Student: The target is a DUF402 domain-containing protein from Paenibacillus lupini: MQYFPKDAHHTMTAVINEKREIVHWYFDITLANLDVVVLPNREIFVLDEAELLNALNNEKITDDDYRLAKAELDKLLTTLTADNNDLLKRWEADFKTLHAVI

The starting nanobody, numbered sequentially, is: QVQLVESGGGLVQAGGSLRLSCAASGSIGSNYVMGWYRQAPGKQREVVATSISLSLARYADSVKGRFTISRDNDKNTVDLQMNNLKPEDTADYYCRALVKRRPYEPELYWGQGTQVTVSS

Here is the predicted structure of the unmutated complex.
Amino acid sequence: MQYFPKDAHHTMTAVINEKREIVHWYFDITLANLDVVVLPNREIFVLDEAELLNALNNEKITDDDYRLAKAELDKLLTTLTADNNDLLKRWEADFKTLHAVI
Amino acid sequence: QVQLVESGGGLVQAGGSLRLSCAASGSIGSNYVMGWYRQAPGKQREVVATSISLSLARYADSVKGRFTISRDNDKNTVDLQMNNLKPEDTADYYCRALVKRRPYEPELYWGQGTQVTVSS
């Protein structure tokens, strides 16, 4: 399931197994190739950070591109660490409704 | 094809220090994060410290100020410096890596564990 915020600088994909259990939430930062993975126990991990830095160092992206990606990452991490992310909250509401019907 | 090998466990007196190390072998690549977990006898495995990004780490409340996680990207290692150890810190300590090889399908790898015993 993919979720889009109103100010779409990132997307969220909820990955669910065949038993309808959450495997992880996968956030794509659309300004850059940065990903954030949230595990069911709410551990948070940032992926592709080395690749983003390599792209900057190899001049494949600008300093402005890098700063914007890092700013979006900081914003996302702030909401996740505070347990106040709108996409996760929407998913929780949808998941609760789905389990109530079946 | 990733193996995580922990080292540095052992017996230590309360108030002492240990440094655990986790080395990744095989084709781990550059797109991974690592952390430390522990499991005491009869308890569930819990998060101790994670290196969540190149610059950020998170710690369990019970170890804040006493434990420090550090990573060495050149060696593909993550270390856990454990100071002011308490008998409550006695557990098997496990290294874990989250590795991205493909979008949406990160892989989790666990080490075999290293025992830490803190005597009073």

Where does it sit?

Tutor: Along the target's stretch from E43 to E49, and against strand residues including H24, Y26 and V37. Structures and outcomes alike are computed, not measured. Each round changes binder residues in the incumbent, the best design so far.

Student: In CDR3, P106 rests on the target's H24, Y26 and V37, while R101 has no steady partner. Does R101P+P106V leave binding better or worse?

Tutor: Neither; predicted binding is about equal. Valine keeps those contacts and P101 stays unengaged, so proline seems dispensable at 106. The incumbent stays.

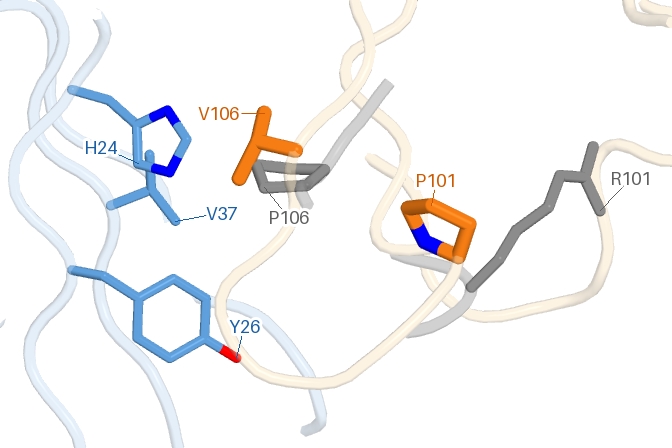
P106V and R101P by the target's H24, Y26 and V37, with old side chains gray, new ones orange and target residues blue. Only one of the repeated predictions is pictured each time, with dashes for its possible hydrogen bonds; the text counts only contacts that most of the models share.

Student: In CDR2, I52 lies against the target's I44 and pairs backbones with V46, which S53 also touches. Is I52D+S53A predicted to bind more strongly?

Tutor: No, more weakly, with no reliable pose. Aspartate may suit those nonpolar neighbors poorly.

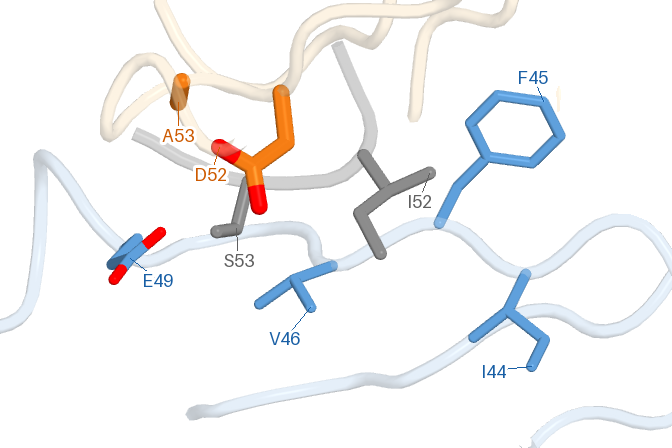
I52D and S53A laid onto the earlier pose, with target I44, F45, V46 and E49.

Student: Y104 in CDR3 contacts the target's T13 and Y26, with a backbone hydrogen bond to H24. Could I52W+Y104F weaken the interaction?

Tutor: Yes, the prediction is weaker, and the placement uncertain. Tryptophan might crowd I44, but the changes can't be separated.

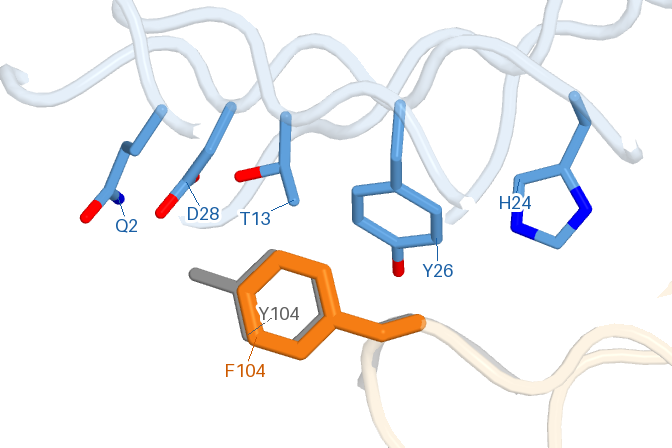
Y104F with target Q2, T13, H24, Y26 and D28.

Student: L98, also in CDR3, sits on the target's V37 and F45. Is L98Y+Y104N better or worse?

Tutor: Worse, as modelled. Both add polar groups near nonpolar surfaces, though without a dependable pose that explanation is a guess.

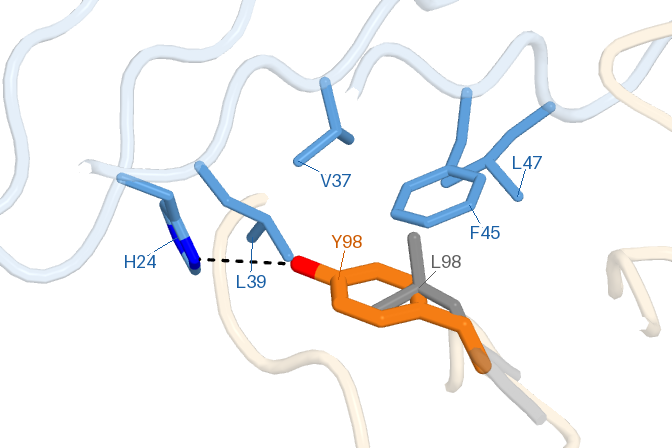
L98Y with target H24, V37, L39, F45 and L47.

Student: Is I52E+L98F, replacing the side chains on the target's I44 and F45, expected to bind more strongly?

Tutor: No, it appears weaker and finds no convincing pose. I suspect the charge beside I44.

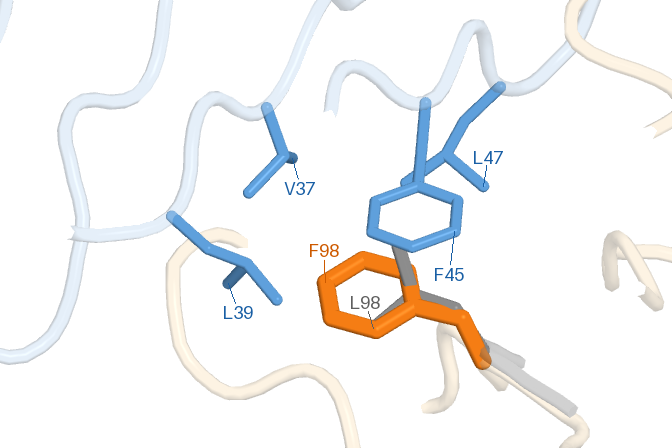
L98F with target V37, L39, F45 and L47.

Student: Y32 in CDR1 only grazes the target's L47. Could Y32D+Y104F weaken binding?

Tutor: Yes, it likely does, again with no trustworthy model. An acidic target might repel aspartate, or the hydroxyl of Y104 may be missed.

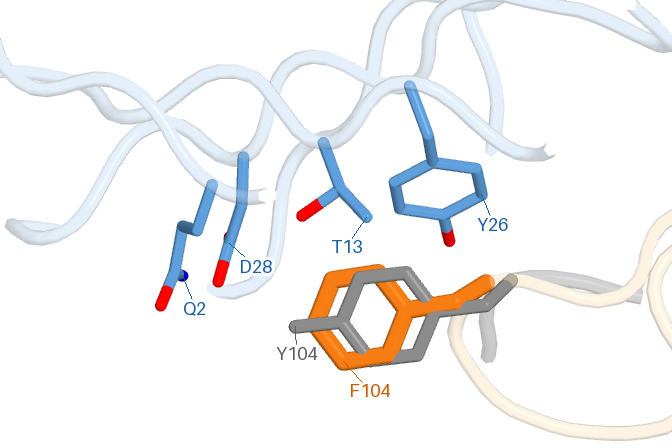
Y104F with target Q2, T13, Y26 and D28.

Student: S53T+L98E alters the contacts with the target's V46, V37 and F45. Better or worse?

Tutor: Far worse in the prediction, and the pose is unresolved. Burying glutamate against valine and phenylalanine is plausibly the larger cost. The starting design remains the incumbent.

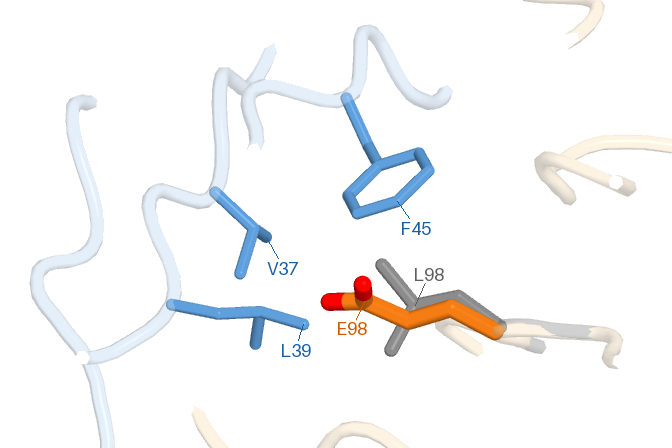
L98E laid onto the earlier pose, with target V37, L39 and F45.

Student: V33 in CDR1 touches the target's F45. L54 in CDR2 touches E49 and hydrogen-bonds to it through the backbone. Is V33N+L54F predicted to bind more strongly?

Tutor: Yes, and it becomes the incumbent. N33 keeps F45 and hydrogen-bonds to the target's V46 backbone, while F54 holds E49 and adds A50. The binder's T50 gains a hydrogen bond to E43, and I52 reaches L77. Asparagine's amide probably suits the exposed backbone, though either change could be responsible.

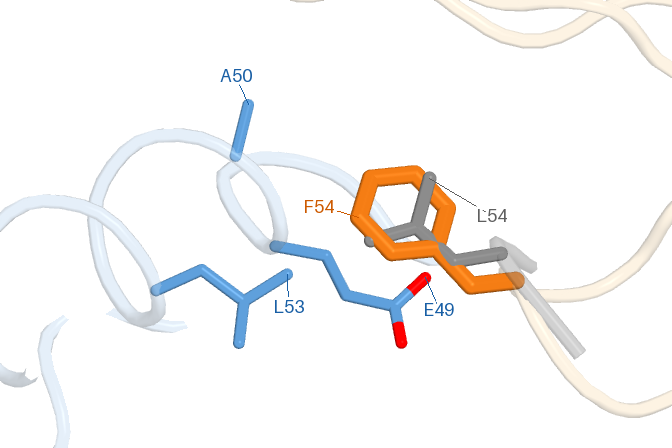
L54F with target E49, A50 and L53.

Student: Y104 now also hydrogen-bonds to the target's D28, and F54 covers E49 and A50. Could F54M+Y104R weaken the interaction?

Tutor: Yes, it likely does. R104 forms a salt bridge with D28 and a hydrogen bond to T13, but M54 loses A50, and the binder's T50 loses its bond to E43. The new polar contacts may not repay the cost of shedding water.

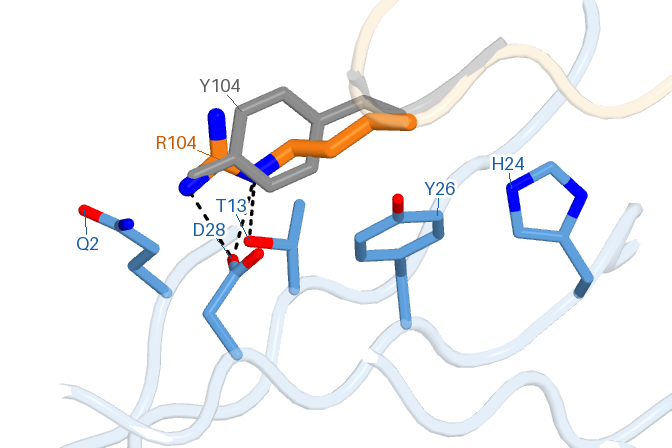
Y104R with target Q2, T13, H24, Y26 and D28.

Student: F54L+L98F restores leucine by the target's E49 and replaces the one on V37 and F45. Better or worse?

Tutor: Neither; modelled binding is similar, so the incumbent stays. L54 gives up A50, while F98 keeps F45 and trades V37 for L39. Position 98 apparently accepts a nonpolar ring, and F54 looks nonessential.

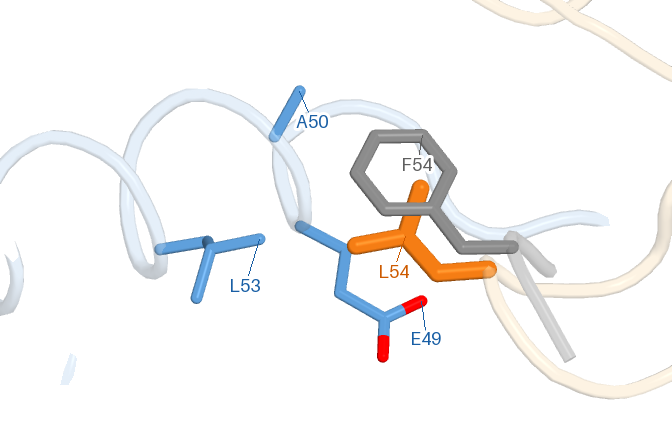
F54L with target E49, A50 and L53.

Student: K100 in CDR3 forms salt bridges with the target's D35 and D48, and I52 holds I44, V46 and L77. Is I52L+K100R predicted to bind more strongly?

Tutor: No, more weakly. R100 touches only L47, with both bridges gone, and L52 loses the backbone pairing and merely brushes the target. Shape seems to matter even when charge and hydrophobicity are conserved.

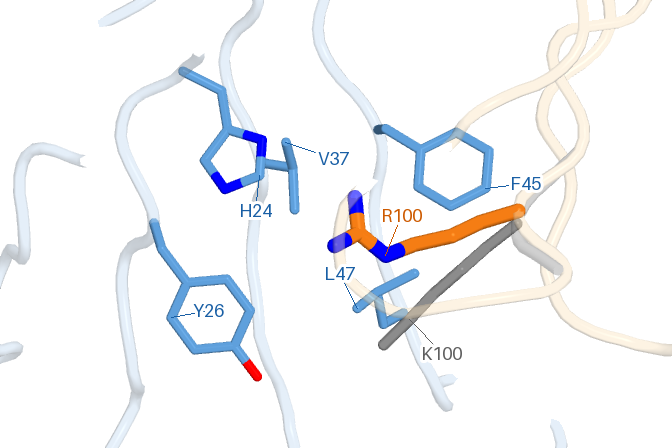
K100R with the old binder laid onto the new pose, showing target H24, Y26, V37, F45 and L47.

Student: N31 in CDR1 hydrogen-bonds to the target's D48, and P106 still rests on H24, Y26 and V37. Could N31V+P106I weaken binding?

Tutor: Unlikely; it should stay similar, leaving the incumbent in place. V31 disengages and N33 loses its hydrogen bond, but the binder's Y32 picks up D48 and L47, perhaps compensating. I106 keeps proline's partners.

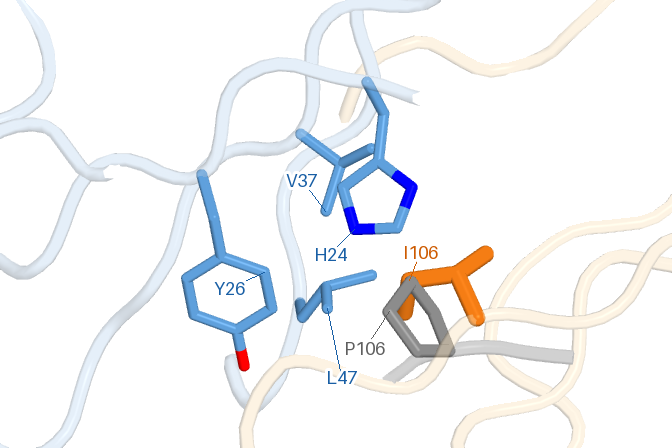
P106I with target H24, Y26, V37 and L47.

Student: R58 in CDR2 lightly touches the target's R42, I44 and T81, and F54 lies on E49 and A50. Is F54I+R58K better or worse?

Tutor: Worse, by prediction. I54 loses A50, K58 has no steady contact, and the binder's T50 no longer bonds to E43. The tolerated leucine variant also lost A50 and that bond, so contacts don't fully explain this.

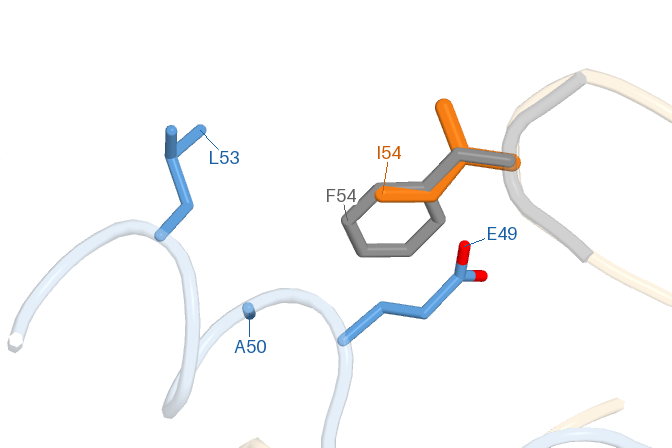
F54I with target E49, A50 and L53.

Student: I52 and S53 both meet the target's V46. Is I52Y+S53Y expected to bind more strongly?

Tutor: No, it appears weaker. Y52 touches V46 and L77 but loses I44 and the backbone pairing, while Y53 shifts to E49 and A50. The binder's V47 and T50 lose contacts with E43 and F45, suggesting the bulky rings displace it.

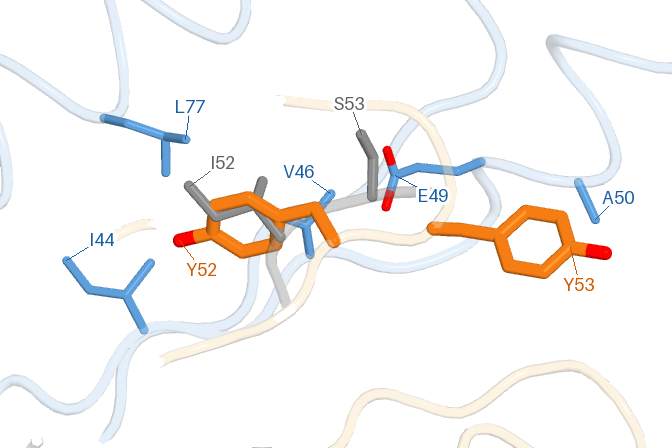
I52Y and S53Y with the old binder laid onto the new pose, showing target I44, V46, E49, A50 and L77.

Student: L98 covers the target's V37 and F45, and Y104 meets T13, H24, Y26 and D28. Could L98I+Y104P weaken the interaction?

Tutor: Unlikely; it should strengthen it greatly, and this becomes the incumbent. I98 adds L47. P104 gives up D28 but gains V15, keeping T13, Y26 and the backbone bond to H24. The binder's Y32 pairs backbones with L47, and R58 bonds to the T81 backbone. Isoleucine may fit more snugly and proline may stiffen the loop, but neither is tested alone.

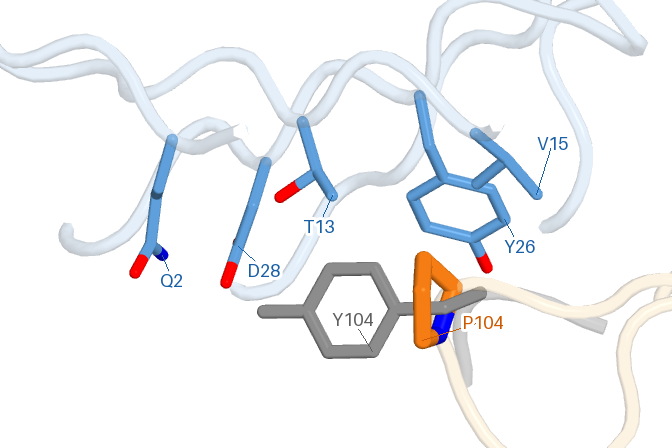
Y104P with target Q2, T13, V15, Y26 and D28.

Student: R96 in CDR3 forms a salt bridge with the target's E43, and N33 touches F45 and bonds to the V46 backbone. Is N33L+R96H better or worse?

Tutor: Far worse, as computed. L33 lies against F45, V46 and L47 but cannot make that hydrogen bond. H96 only skims L39 and F45, and framework Y37 also loses its bond to E43. Leaving that glutamate without both partners is probably costly.

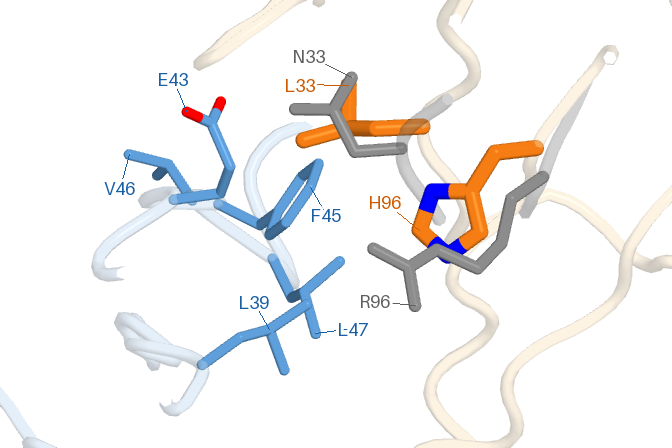
N33L and R96H with target L39, E43, F45, V46 and L47.

Student: Which design comes out best?

Tutor: The one carrying V33N+L54F+L98I+Y104P. Its predicted binding is far better than the start's, with moderate confidence in the interface. Its sequence is: QVQLVESGGGLVQAGGSLRLSCAASGSIGSNYNMGWYRQAPGKQREVVATSISFSLARYADSVKGRFTISRDNDKNTVDLQMNNLKPEDTADYYCRAIVKRRPPEPELYWGQGTQVTVSS

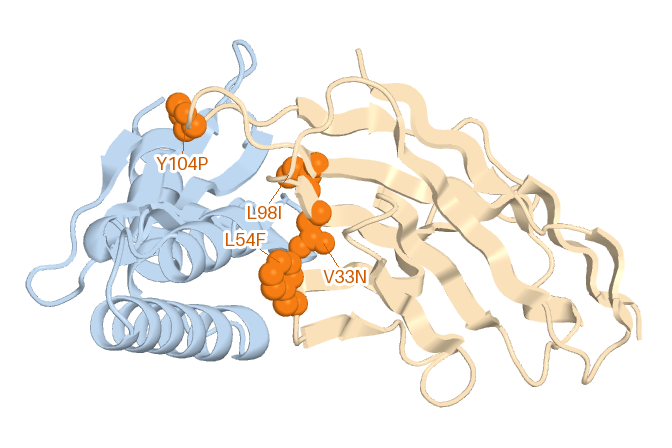
The final complex, with the target pale blue, the binder pale orange and side chains that differ from the start as orange spheres.

Student: What does this target want from a binder?

Tutor: The predictions favor a nonpolar core flanked by positive charges, though paired changes leave individual credit uncertain. Keep the binder's I52 against the target's I44 and L77, paired with the V46 backbone, and N33 bonding to that same backbone. Put a nonpolar side chain at 98, with isoleucine covering V37, F45 and L47. Keep R96 and Y37 for the target's E43, and K100 for D35 and D48.

At the edges, the best model has F54 over E49 and A50, and P104 against T13, V15 and Y26. Position 106 accepts proline, valine or isoleucine. Avoid acids at 52 and 98, large rings at 52, and swaps that break the backbone pairing or the salt bridges at 96 and 100, however conservative they look.